# A minibinder on the surface of DNA primase

DNA primase makes the short RNA primers from which DNA replication starts. The site examined here, on what may be a single domain of the enzyme, was a patch of strands bordered by loops.

Target sequence: MSYPNHKNRKYKFRLNKDLLPRVPEYLSEHGFEHDRSKTWSMILCPFHDDTNPSLSINLNIGCFNCFACGTKGGDLIAFHMKFKKISFIDACKDLGAWEECK

Starting minibinder, 67 residues: QSLDDQALNIIETVMEILRKLGSAKLAREFARRESARLIQNGADKQEVEDFLEFLLKYIDVYVKAHQ

Predicted starting complex, target first:
């Protein structure tokens, strides 16, 4: 007569920014040479054929701007999305910041 | 608004000055004026001075690359 109302519980997931890697560790893991002695660093831009560092990046939150190709973003998630050419959710999963809510 | 977010906004405006007005002099003047304002508004002096040093170097690299 009726369908079970509780059969397929929907799990909810969301971004937990506290689980994001630290930006310097991320850059080292992916082979980006950078100077971690300061909050702002200039690195080789992965978004165009770059032979001289042209991308500024903040080592606290990962916001970035490239003066050569104009690619920019507001945080490390945006950087990873553009670097791997993947969706927001997939980037959060890759970065280990996509967690199940209770 | 955090200092890092304010610094990003300053970088974006510096890049607009460089691209649209073509003036490194105006870009450097803007960078110094905004840095002084951040200090006056209570941002940590050393952090702002480190940012300004970085930003002036970033402008120099831009100018060299676009000569």
């Amino acid at each position: 007569m009726s369908y079970p109302n509780h059969k397929n519980r929907k799990y909810k997931f969301r971004l937990n920014k506290d689980l994001l890697p630290r930006v310097p560790e991320y850059l080292s893991e992916h082979g980006f040479e950078h100077d971690r002695s300061k909050t702002w660093s200039m690195i080789l831009c992965p978004f165009h054929d770059d032979t001289n560092p042209s991308l500024s990046i903040n080592l606290n939150i990962g916001c970035f701007n490239c003066f050569a190709c104009g690619t920019k973003g507001g945080d490390l998630i945006a950087f990873h999305m553009k670097f791997k050419k993947i969706s927001f959710i997939d980037a959060c999963k890759d970065l280990g910041a996509w967690e199940e809510c209770k | 608004q955090s200092l890092d977010d304010q610094a990003l906004n300053i970088i974006e405006t510096v890049m607009e000055i460089l691209r649209k007005l073509g003036s490194a002099k105006l870009a450097r003047e803007f960078a110094r004026r905004e840095s002084a304002r951040l200090i006056q508004n209570g941002a940590d002096k050393q952090e702002v001075e480190d940012f300004l040093e970085f930003l002036l170097k970033y402008i120099d690299v831009y100018v060299k690359a676009h000569q």

The structures and outcomes that follow all came from a structural model, so they are plausible predictions that no experiment has checked.

The binder laid its first and third helices across the target's Trp40, Met42 and Phe67, with polar contacts around the edges. Each candidate was made from the best design so far, the incumbent, and compared with it.

## The asparagine pair and the hydrophobic core

The first candidate combined E12W and Y58H. The binder's Glu12 had only grazed the target's Asn65 and Lys72, whereas Tyr58 lay against target Met42, Ser56 and Phe67 and hydrogen-bonded to the backbone of Ser54, Asn65 and Phe67. The pair came out behind in the prediction. The binder could not be placed reliably, and neither replacement could be singled out as the cause.

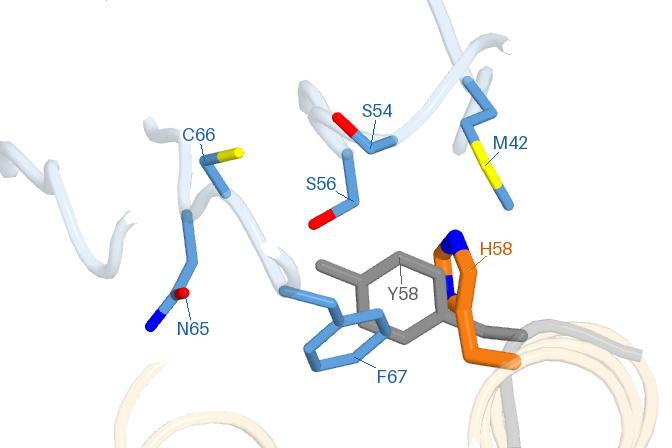
Y58H is shown with the old side chain in gray, the new one in orange and target residues, including Met42, Ser56 and Phe67, in blue. The close-ups each come from a single predicted structure, whose polar contacts are dashed; a bond that most other predictions lack is treated as absent in the text.

D4Q changed the binder's Asp4, which hydrogen-bonded to the target's Asn58 and Asn60 from the start of helix 1. It was predicted to be damaging, and no dependable pose emerged. Glutamine, being longer and uncharged, probably matched the two amides less well than a short carboxylate.

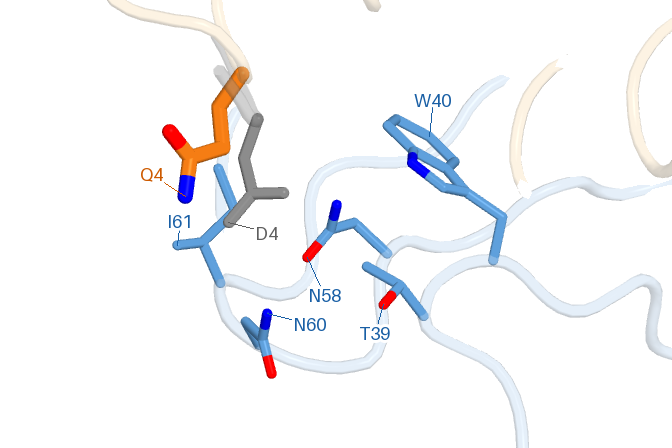
D4Q is shown beside the target's Asn58, Asn60 and Ile61.

D4R put arginine in place of that same aspartate facing the two target asparagines. This candidate came out behind, with its modelled position uncertain. Arginine donates hydrogen bonds where aspartate accepts them, which may have spoiled the pairing.

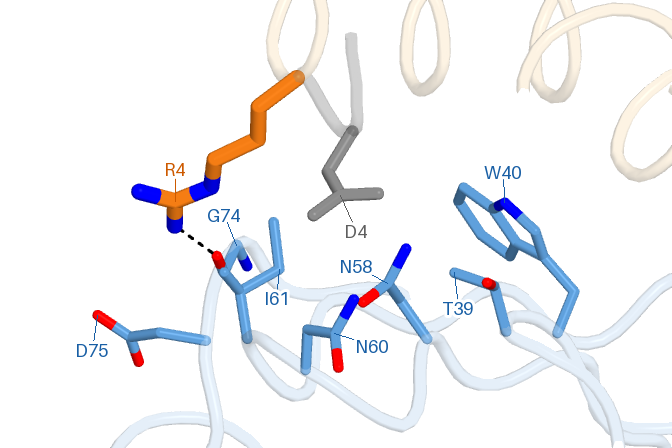
D4R appears with target residues including Trp40, Asn58, Asn60 and Asp75.

Further along helix 1, I11M replaced an isoleucine resting on the target's Trp40. It came out ahead in the prediction and became the incumbent. Methionine touched the same tryptophan, so the contacts did not explain the gain, although a flexible, unbranched chain may have settled more easily against the ring.

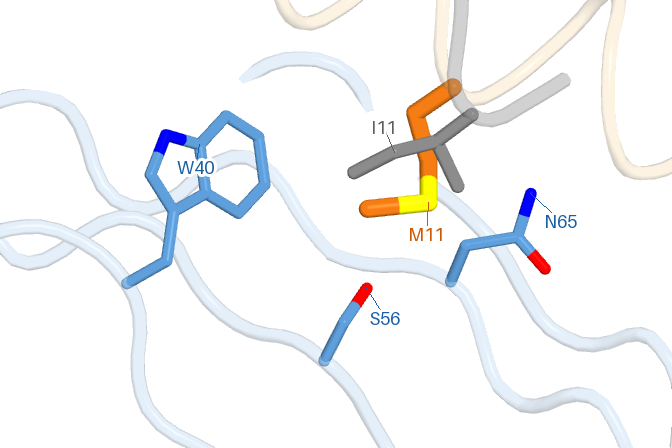
I11M is shown near the target's Trp40, Ser56 and Asn65.

D4R was then tried with Met11 in place, where the binder's Asp4 kept its hydrogen bonds and also touched target Ile61. The replacement was predicted to be severely damaging. Again there was no trustworthy pose, consistent with a long, positive side chain being ill suited to this polar edge.

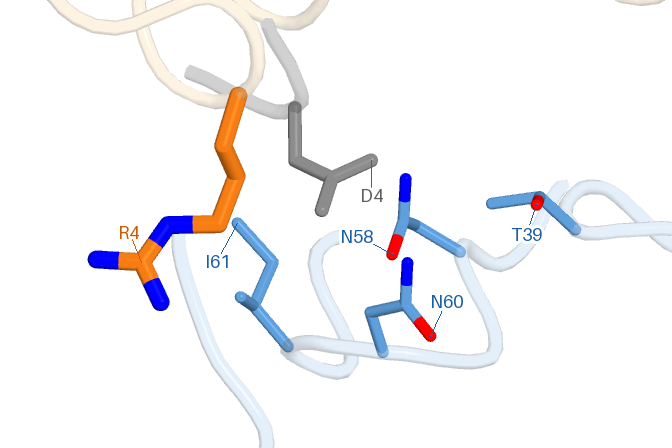
D4R, laid onto the earlier design's pose, is shown with the target's Thr39, Asn58, Asn60 and Ile61.

The next candidate paired D4N with Y58F, altering both the aspartate at the target's asparagines and the tyrosine bonded to its backbone. It fell far behind in the prediction and could not be positioned with confidence. Both replacements roughly preserved shape, one removing a charge and the other a hydroxyl, so polar chemistry probably mattered, though their effects could not be separated.

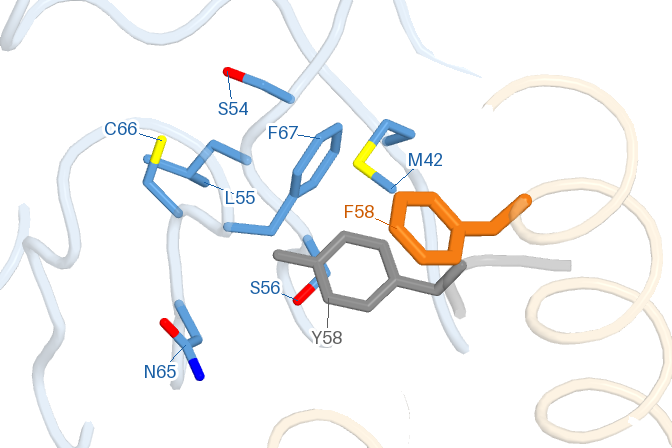
Y58F is shown among the target's Met42, Ser54, Ser56, Asn65 and Phe67.

D5Q replaced the binder's Asp5, which only brushed the target's Ile61. The change was predicted to be advantageous and joined I11M in the incumbent. Gln5 made no lasting contact with the target, leaving the gain unexplained by the interface. Removing a negative charge next to Asp4 might have helped the helix itself.

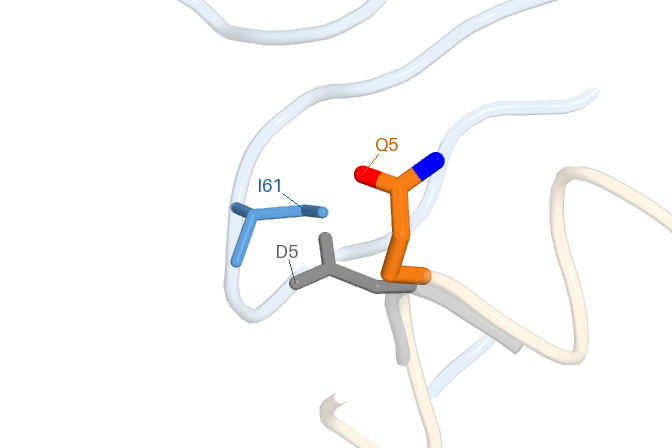
D5Q is shown with the target's Ile61.

## Around the target's Trp40 and Met42

On helix 3, F54W enlarged a phenylalanine seated against the target's Trp40, Ser41, Met42 and Ser56. This candidate came out far behind in the prediction. No reliable arrangement was found, possibly because the double ring of tryptophan was too large for that seat.

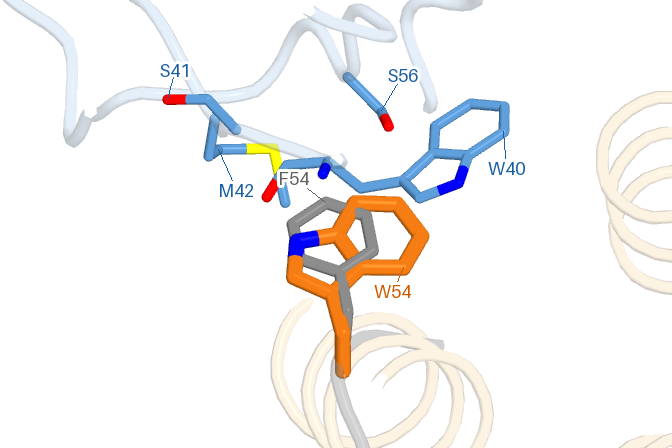
F54W appears with the target's Trp40, Ser41, Met42 and Ser56.

One turn away, F51L changed another binder phenylalanine, which leaned on target Trp40. It was predicted to be strongly damaging. Leucine still reached the tryptophan, but the binder's Tyr58 lost its hydrogen bonds to the target backbone. The ring at position 51 may therefore have helped set how the whole helix lay.

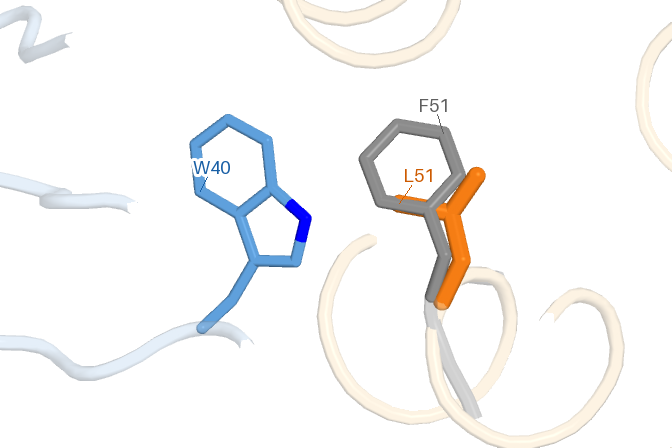
F51L is shown beside the target's Trp40.

Y58E exchanged the binder's tyrosine, with its backbone hydrogen bonds and its contacts with target Met42, Ser56 and Phe67, for glutamate. The prediction put it far behind. Glu58 kept those neighbors but not the hydrogen bonds, and helix 1 gained contacts with target Asn65 and Phe67 while losing one with Ile61. A likely cost was placing a charge against nonpolar side chains, where water would be scarcer.

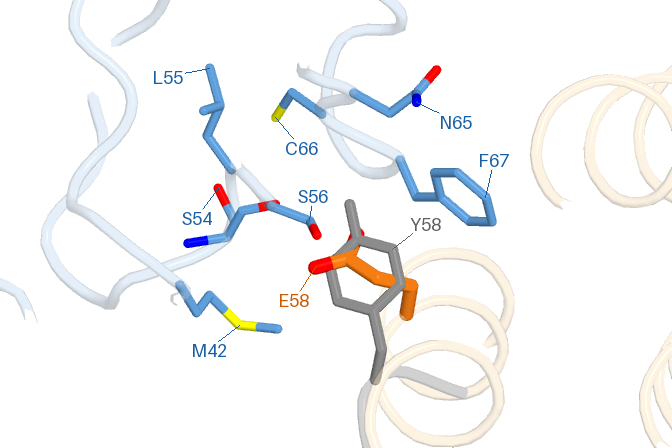
Y58E is shown with target residues including Met42, Ser56 and Phe67.

A7Q and Y58G came together, replacing a binder alanine that touched target Trp40 and removing the tyrosine side chain from Met42, Ser56 and Phe67. This candidate came out far ahead in the prediction, and both replacements passed into the incumbent. Gln7 lay against Trp40 and hydrogen-bonded to it, while Gly58 hardly met the target. The binder's Met11 now reached target Asn65 and Phe67, and its Val61 reached target Ser54. Losing the bulky ring may have let the helices settle differently, but neither replacement could be credited alone.

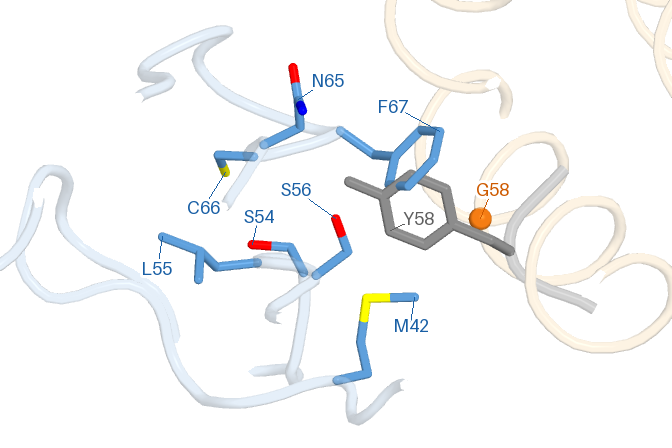
Y58G is shown with the target's Met42, Ser54, Ser56, Asn65 and Phe67.

Q7M then swapped the glutamine bonded to target Trp40 for a nonpolar chain of similar length. It was predicted to be tolerated, with no advantage, so Gln7 stayed. Methionine still covered the tryptophan without a hydrogen bond, suggesting that the bond was dispensable.

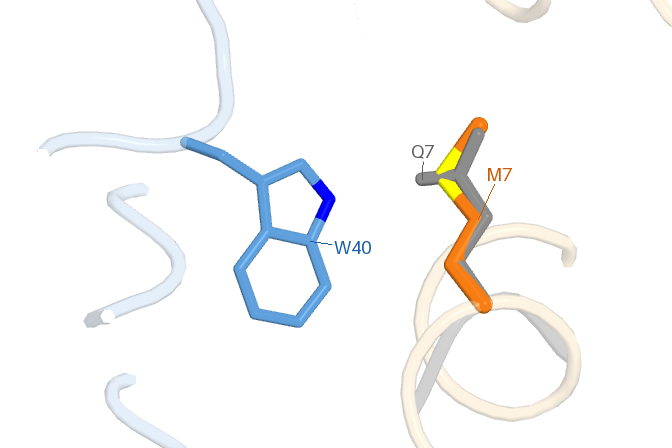
Q7M appears next to the target's Trp40.

Another candidate joined Q7M to F51Q, changing two binder residues that lay against target Trp40. It finished far behind in the prediction, although both new side chains touched Trp40 and the binder's Leu8 now did too. Since Q7M alone had been neutral, F51Q was the likely cause. As with leucine, reaching the tryptophan seemed no substitute for an aromatic ring.

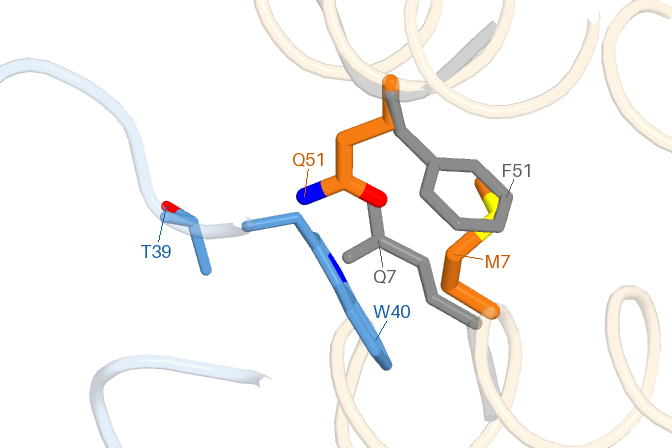
Q7M and F51Q are shown with the target's Thr39 and Trp40.

L8F replaced a helix 1 leucine that rested on the target's Cys63. Predicted to be advantageous, it was carried into the incumbent. Phe8 spanned target Trp40, Cys63, Phe64 and Gly73, and the binder's Glu12 gained a salt bridge to target Lys72. The broad ring probably covered surface that leucine had left open.

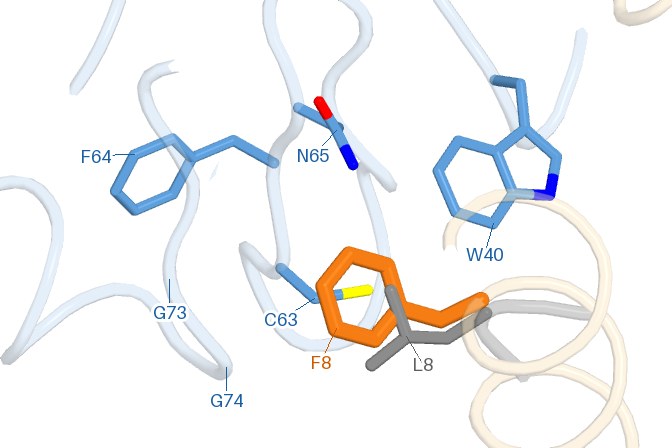
L8F is shown among the target's Trp40, Cys63, Phe64 and Gly73.

F54L returned to the binder phenylalanine seated on target Trp40, Ser41, Met42 and Ser56. It came out level in the prediction and was not kept. Leucine held the same contacts, while the salt bridge to target Lys38 passed from binder Asp50 to Glu53. The binder's Met15 gained target Asn65, but its Leu55 left Phe67 and its His66 lost a backbone hydrogen bond to Ala68. Position 54 apparently accepted a smaller hydrophobic group more readily than a larger one.

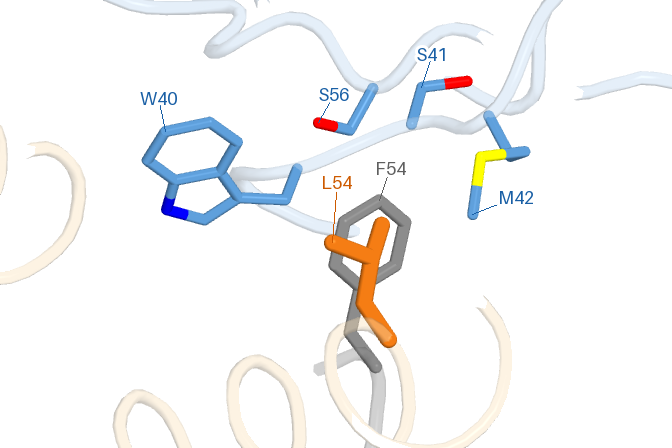
F54L is shown against the target's Trp40, Ser41, Met42 and Ser56.

## Around the target's Phe67

V61I lengthened a binder valine that touched the target's Ser54 and Phe67. The replacement was predicted to be tolerated, and the incumbent stood. Isoleucine additionally reached target Met42, so there seemed to be room for an extra methyl group but little reward for it.

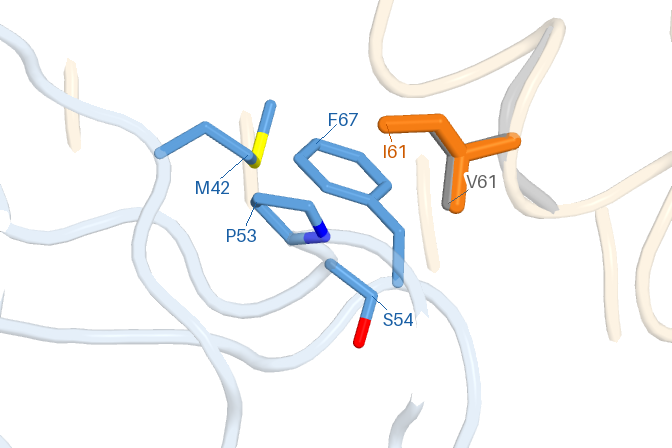
V61I appears with the target's Met42, Pro53, Ser54 and Phe67.

G58N restored a side chain where the binder's glycine only skimmed target Met42 and Phe67. It drew level in the prediction, so glycine remained. The new asparagine hydrogen-bonded to target Ser56 and touched Phe67. Helix 1 gained contacts with target Phe67 and Gly74, while helix 3 lost others with Phe67 and Ala68, and these changes may have cancelled out.

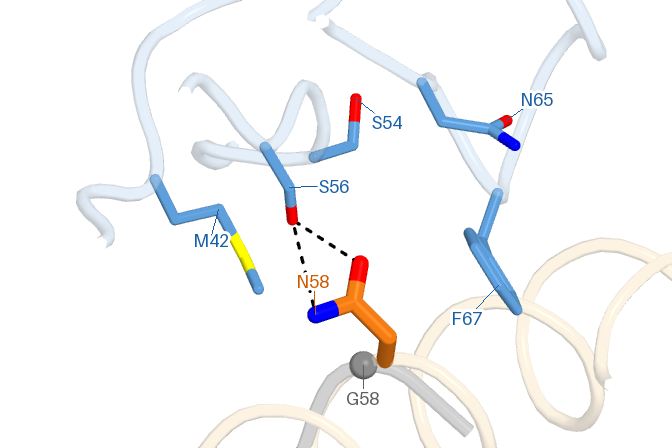
G58N is shown near the target's Met42, Ser56 and Phe67.

M11I and L55V were tried together. By now the binder's Met11 touched target Trp40, Ser56, Asn65 and Phe67, and its Leu55 touched Phe67. The pair was predicted to be neutral and was not adopted. Ile11 kept all those partners except Ser56, Val55 scarcely reached Phe67, and binder Phe8 gained target Gly74. Methionine's earlier advantage may have depended on its surroundings, though the second replacement left that uncertain.

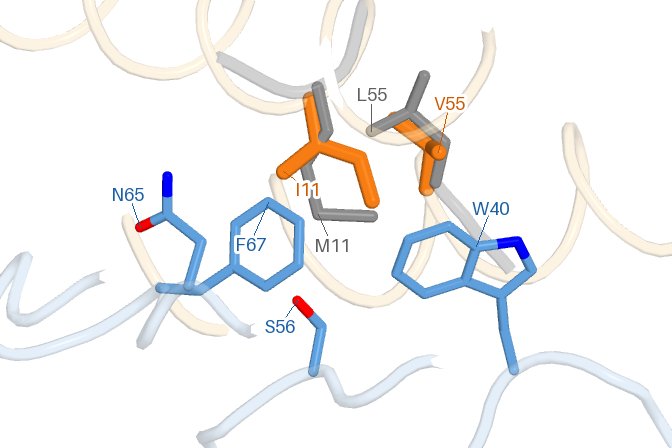
M11I and L55V are shown with the target's Trp40, Ser56, Asn65 and Phe67.

Y62E put glutamate in place of a binder tyrosine lying against target Phe67. The prediction placed it about even with the incumbent, which was retained. Glu62 still touched Phe67, and binder Phe8 again picked up target Gly74. Unlike position 58, this spot may have let the charge point toward water.

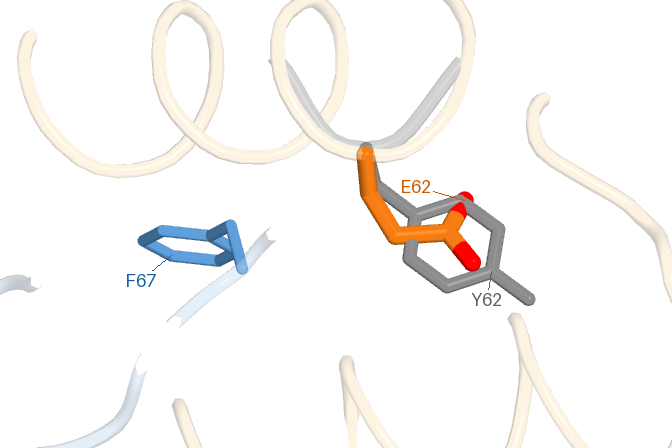
Y62E is shown beside the target's Phe67.

## The whole interface

The best design overall carried D5Q, A7Q, L8F, I11M and Y58G. It came out far ahead of the starting design in the prediction, with a confidently modelled interface.

Its sequence: QSLDQQQFNIMETVMEILRKLGSAKLAREFARRESARLIQNGADKQEVEDFLEFLLKGIDVYVKAHQ

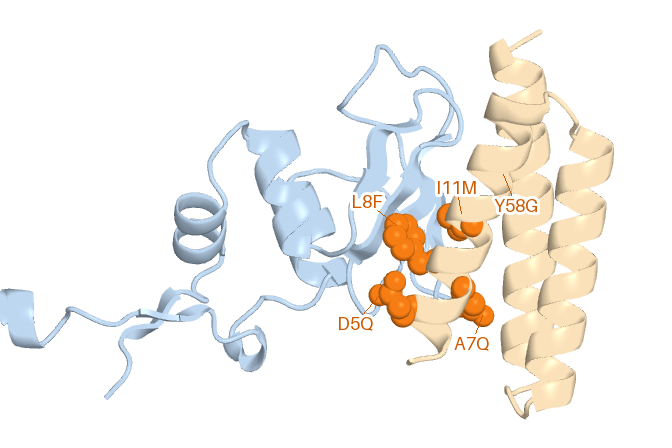
The whole final complex is shown with the target in pale blue, the binder in pale orange and the side chains that differ from the start as orange spheres.

The predictions favored a binder that surrounded the target's Trp40 and Phe67 with well-fitted, mostly hydrophobic side chains. On the binder, that meant phenylalanine at positions 8 and 51, phenylalanine or leucine at 54, and glutamine or methionine at 7. Methionine suited position 11, although isoleucine was later tolerated alongside Val55. With Gln7 present, a small neutral residue, glycine or asparagine, served at 58, while 61 and 62 allowed some variation.

At the polar edge, the predictions favored the binder's Asp4 facing the target's Asn58 and Asn60, and glutamine over aspartate at position 5. The binder choices they argued against were glutamine or arginine at 4, leucine or glutamine at 51, tryptophan at 54 and glutamate at 58.